The starting design is a nanobody (VHH) that sits against a mostly helical face of its target, a CheY-like chemotaxis protein from Rhizobiaceae.

Target sequence: MQEQNKTALVLDDEMLIALDVEAMLFDLGFARVTVVPSVSEALDYLSREKPDAAVIDFHVRGKNCEPVAGALRSLGVPTVIHSGTSFDPDYHGTFFADFPWLAKPSSREHLASSLSAAIDQSKLTTD

Starting binder: QVQLQESGGGLVQAGGSLRLSCAASGSISGFSAMGWYRQAPGKQREFVAISLRRPPSYAGSVKGRFTISRDNAKNTVYLQMNSLEPEDTAVYYCNVIQGGIDYWGQGTQVTVSA

Residues are numbered sequentially along each chain, without an antibody numbering scheme. Binder S32 in CDR1 hydrogen-bonds to target D44, and framework F47 rests on target E66 and P67. CDR2 stretches across target L43, S47, R48, G70 and L75, while CDR3 meets target S40, L43 and K63.

All structures and binding outcomes here are computed, and none is measured. Each step mutates the template, the best binder design so far.

## Step 1: I97L

Binder I97, in CDR3, lies against target S40 and L43. Replacing it with leucine is expected to hurt, and the variant cannot be placed reliably. The two side chains are equal in size, so the position of isoleucine's branch may matter.

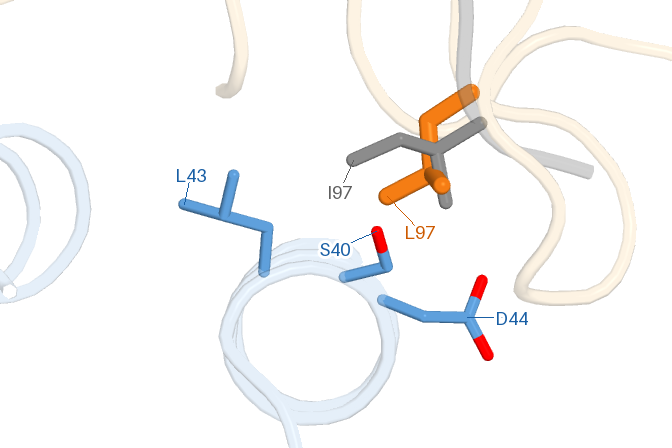
I97L beside target S40, L43 and D44, with the old side chain gray, the new one orange and target residues blue. In every panel, a dashed line is a polar contact in that particular model; a bond that most other predictions lack is treated as absent in the text.

## Step 2: I50V+D102T

Binder I50 touches target L43, and D102 forms a salt bridge with target K63. The double mutant is expected to be a weaker binder. Its pose is uncertain, and either a shorter hydrophobic side chain or the lost charge could be responsible.

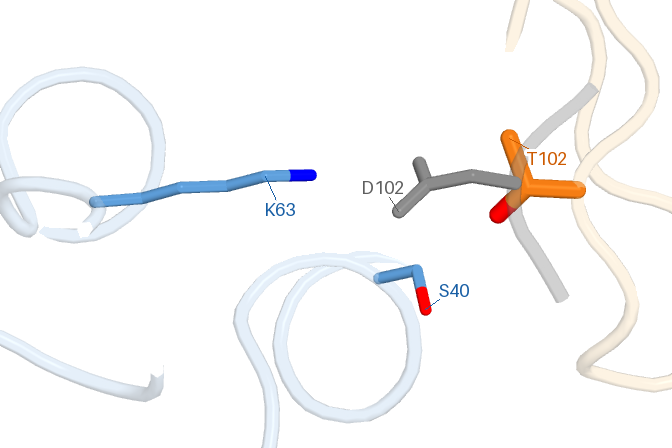
D102T with target S40 and K63.

## Step 3: G100K+D102N

Both mutations fall in CDR3, where G100 grazes target S40, E41 and D44, and D102 pairs with target K63. Together they are expected to hurt, and no dependable pose emerges. Asparagine cannot keep the salt bridge, and lysine may crowd the helix despite the acidic residues nearby.

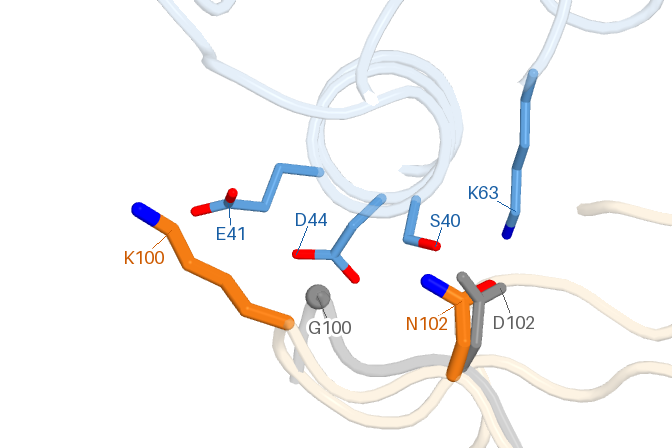
G100K+D102N laid onto the earlier pose, near target S40, E41, D44 and K63.

## Step 4: I97Y

Tyrosine replaces the isoleucine that contacts target S40 and L43. A weaker binder is expected, again without a clear placement. Since leucine also fares worse, this spot seems to favor isoleucine's compact, branched shape.

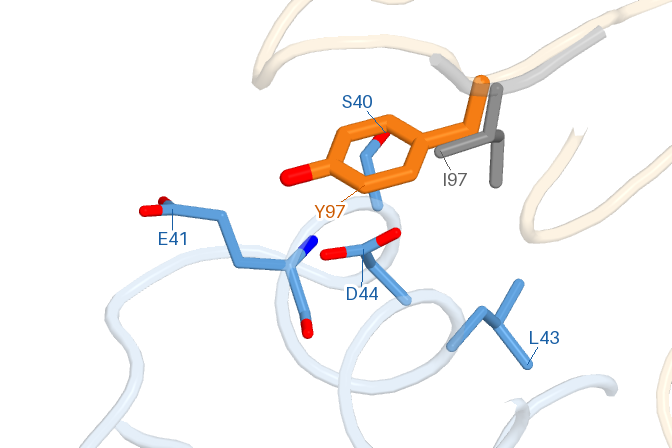
I97Y laid onto the earlier pose, near target S40, E41, L43 and D44.

## Step 5: P55A+I101K

Binder P55 brushes target S74, while I101 makes no lasting contact. The pair is expected to help and becomes the template. A55 and K101 interact much as their predecessors do, so the contacts do not explain the gain.

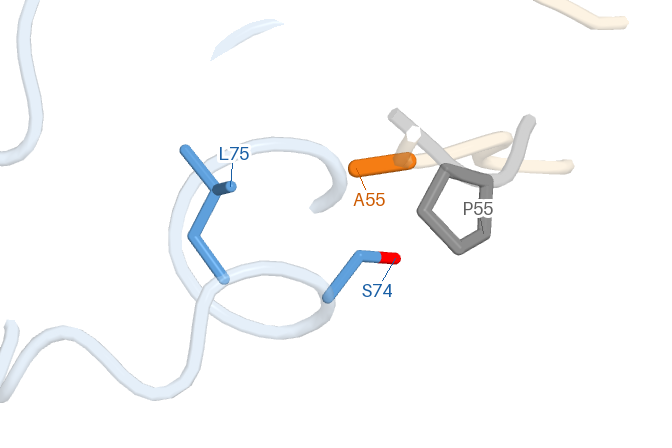
P55A beside target S74 and L75.

## Step 6: L52A+S57T

In CDR2, L52 lies against target L43, S47 and A71, and S57 against target G70. This variant is expected to be a much weaker binder, and its position is unresolved. Alanine removes most of a hydrophobic side chain, while threonine adds bulk near the helix backbone; either may contribute.

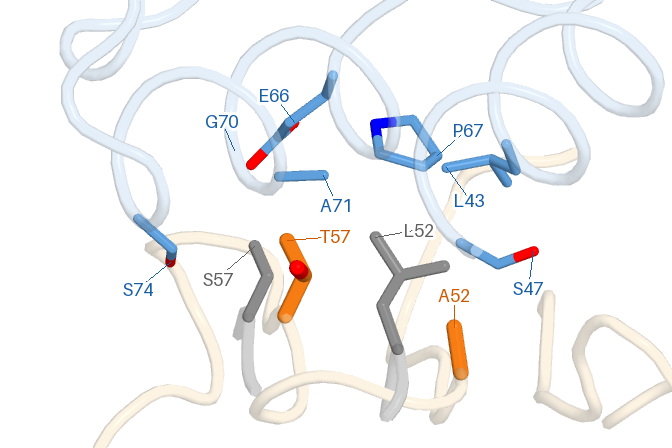
L52A+S57T among target L43, S47, E66, P67, G70, A71 and S74.

## Step 7: L52K+R53S+A59L+G100Y

Besides L52's contacts with target L43, S47 and A71, this step affects the light touches of R53 on target S47 and A59 on target E66, and G100's backbone hydrogen bond to target S40. The combination is expected to hurt badly. No reliable pose remains. A charge on the hydrophobic patch and a ring replacing glycine are plausible causes, though neither is isolated.

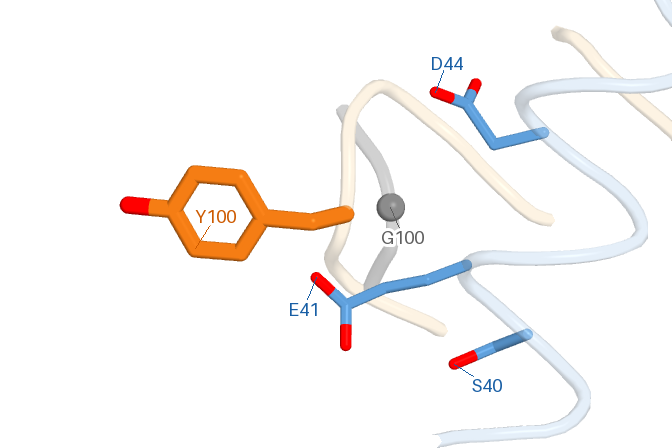
G100Y laid onto the earlier pose, near target S40, E41 and D44.

## Step 8: R53Y

In the template, binder R53 only skims target S47. Tyrosine is expected to make little difference and is not kept. It skims the same residue, suggesting that little depends on this side chain here.

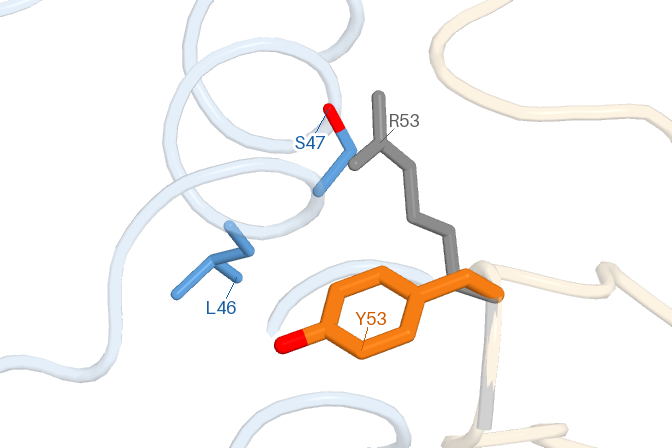
R53Y beside target L46 and S47.

## Step 9: G30I+S57A

Binder G30 has no persistent contact, and S57 sits on target G70. The result is expected to be a stronger binder, so both mutations carry forward.

I30 stays off the target and A57 remains on G70, where a methyl group plausibly suits the flat surface of a helical glycine. Elsewhere, binder F31's backbone bonds to target S47, L52 reaches target L46, and R53 bonds to the backbone of target E49. Binder S32 loses target D44, and G100 loses its bond to target S40. This resettling could stem from either mutation.

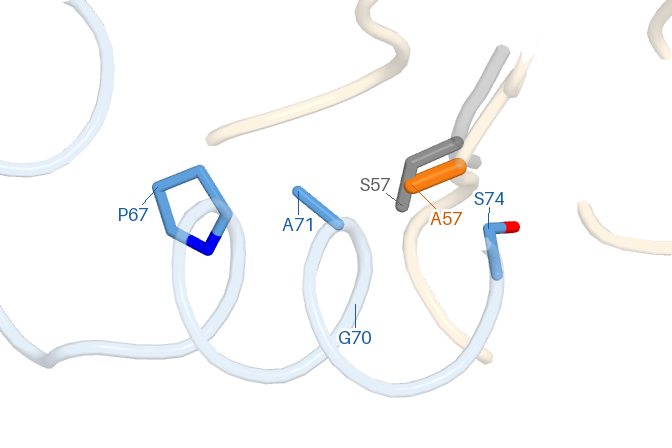
S57A with target P67, G70, A71 and S74.

## Step 10: L52Y+P56N

Binder L52 now covers target L43, L46 and S47, and P56's backbone hydrogen-bonds to target S74. Mutating both is expected to hurt severely, leaving the placement in doubt. Tyrosine may be too large for leucine's niche, although asparagine could also disturb the loop.

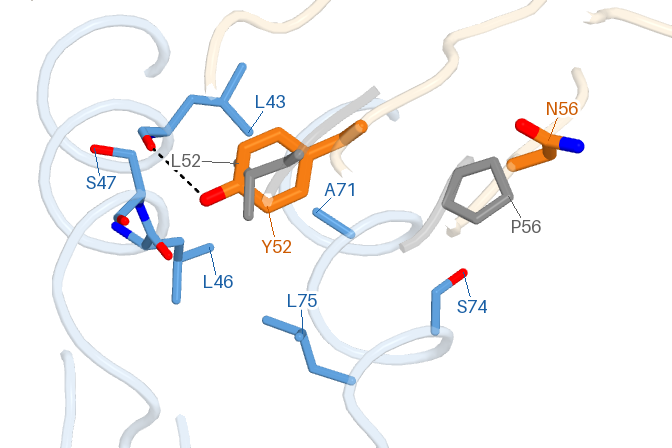
L52Y+P56N among target L43, L46, S47, A71, S74 and L75.

## Step 11: A55M+G99A

Binder A55 rests on target S74, and G99's backbone bonds to target D44. A far weaker binder is expected, with no trustworthy pose. Both mutations enlarge small residues close to the target, so crowding is a reasonable guess.

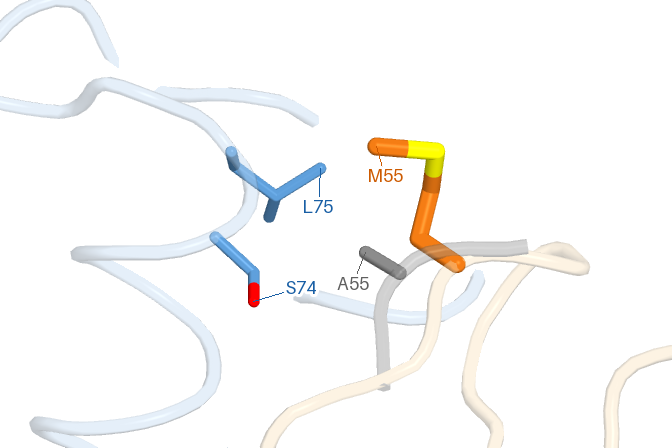
A55M beside target S74 and L75.

## Step 12: P56T

This mutation alone replaces the proline whose backbone bonds to target S74. It is expected to help and joins the template. T56 keeps that bond. Binder L52 exchanges target L43 for A71, and R53 leaves target S47 and E49. Removing proline's ring may let CDR2 settle better, though the contacts show no clear cause.

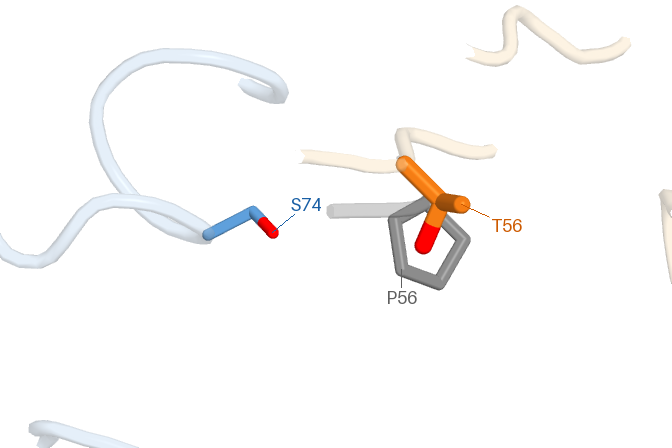
P56T beside target S74.

## Step 13: R54K+A57I

Binder R54 grazes target L75, and A57 lies on target G70. These mutations are expected to give a weaker binder.

K54 has no lasting contact, while I57 touches target G70 and A71. Binder R53 gains contacts with target L46, S47 and E49, but L52 loses A71, A55 loses L75, and T56 loses its bond to S74. The bulkier isoleucine may push the loop off this helix, though lysine's share is unknown.

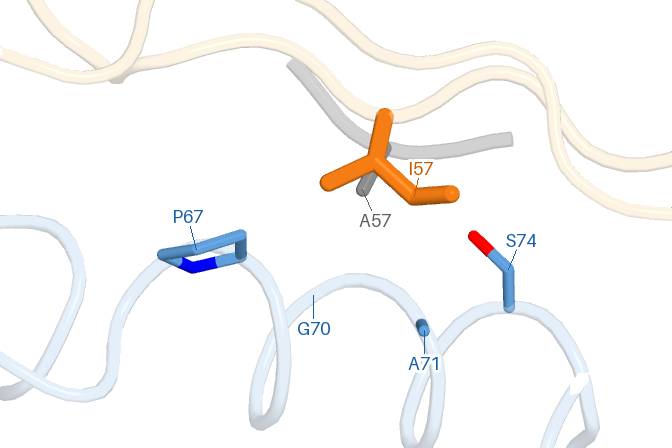
A57I with target P67, G70, A71 and S74.

## Step 14: G100T+D102N

In the current template, G100 brushes target S40, E41 and D44, and D102 hydrogen-bonds to target S40. Changing both is expected to hurt. N102 keeps the bond and binder F31 gains side contact with target S47, but T100 makes no stable contact. Glycine's close approach or aspartate's charge may be what is missed.

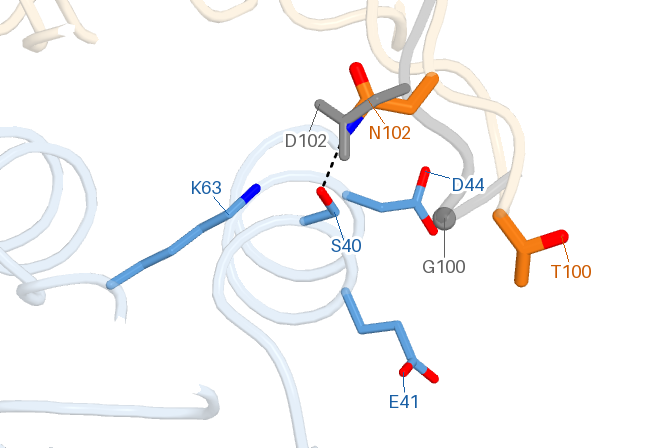
G100T+D102N near target S40, E41, D44 and K63.

## Step 15: F31W+A55D

Binder F31 leans on target R48 and bonds through its backbone to target S47, while A55 touches target L75. The variant is expected to be a much weaker binder, and its pose is unsettled. A carboxylate is a poor partner for leucine, and tryptophan may also be too bulky.

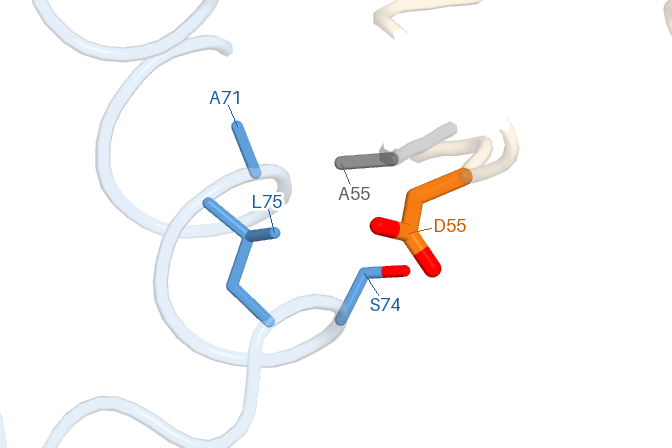
A55D near target A71, S74 and L75.

## Step 16: I28T+S29E+A33G+Y58R

Binder I28, S29 and A33 in CDR1 make no lasting contacts, and Y58 lightly touches target E66 and F95. The set is expected to help and is kept.

The new CDR1 residues remain off the target, and R58 only grazes target E66. Binder S32 regains its hydrogen bond and packing with target D44, and L52 returns from target A71 to L43. The bonds from binder F31 to target S47 and from D102 to target S40 disappear. The benefit may come indirectly through loop shape, and no single mutation can be credited.

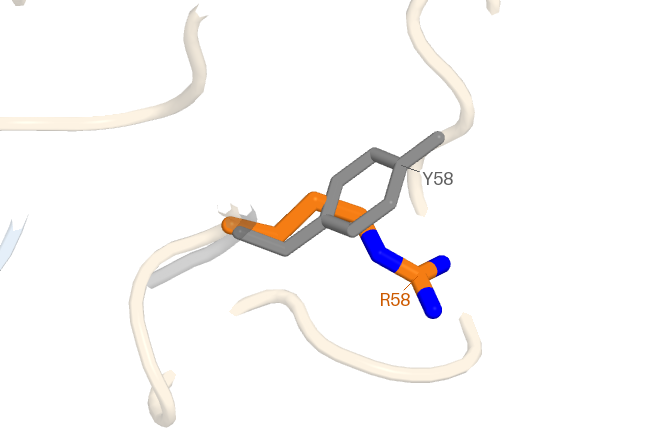
Y58R, with no target residue close enough to be drawn.

## What the target favors

The best design overall combines I28T+S29E+G30I+A33G+P55A+P56T+S57A+Y58R+I101K. It has a confidently predicted interface and is expected to be a much stronger binder than the starting design.

Final binder: QVQLQESGGGLVQAGGSLRLSCAASGSTEIFSGMGWYRQAPGKQREFVAISLRRATARAGSVKGRFTISRDNAKNTVYLQMNSLEPEDTAVYYCNVIQGGKDYWGQGTQVTVSA

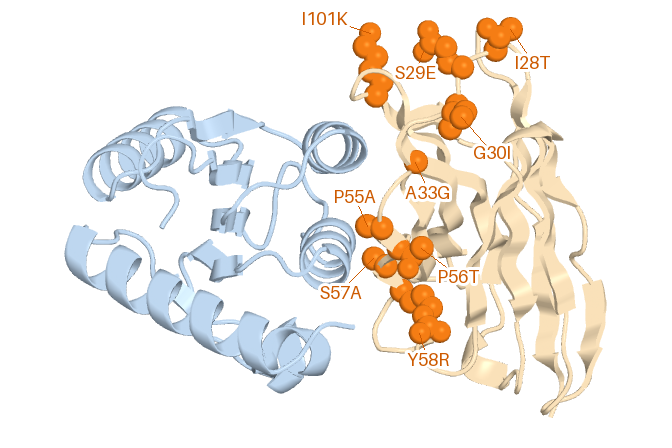
The whole final complex, with the target pale blue, the binder pale orange and side chains that differ from the start as orange spheres.

The predictions favor medium-sized aliphatic side chains on the target helix running from S40 to R48: binder L52 against target L43, L46 and S47, and binder I97 against target S40 and D44. Along the other helix they favor small residues, with binder A55 on target L75, A57 on target G70, and T56 bonding through its backbone to target S74. Framework F47 supplies an aromatic contact with target E66 and P67.

Polar contacts complete the modelled interface. Binder S32 bonds to target D44, and the backbones of binder G60 and G100 bond to target E66 and S40, respectively. Binder D102 pairs with target K63, and the binder's own K63 with target D127.

The predictions argue against leucine or tyrosine at binder position 97. They also disfavor replacing L52 or D102, enlarging G99 or G100, and adding bulk at 55 and 57 or charge at 55, although those changes appear only in combinations. Binder position 53 tolerates tyrosine, and loop positions that make little direct contact appear to offer the most room for change.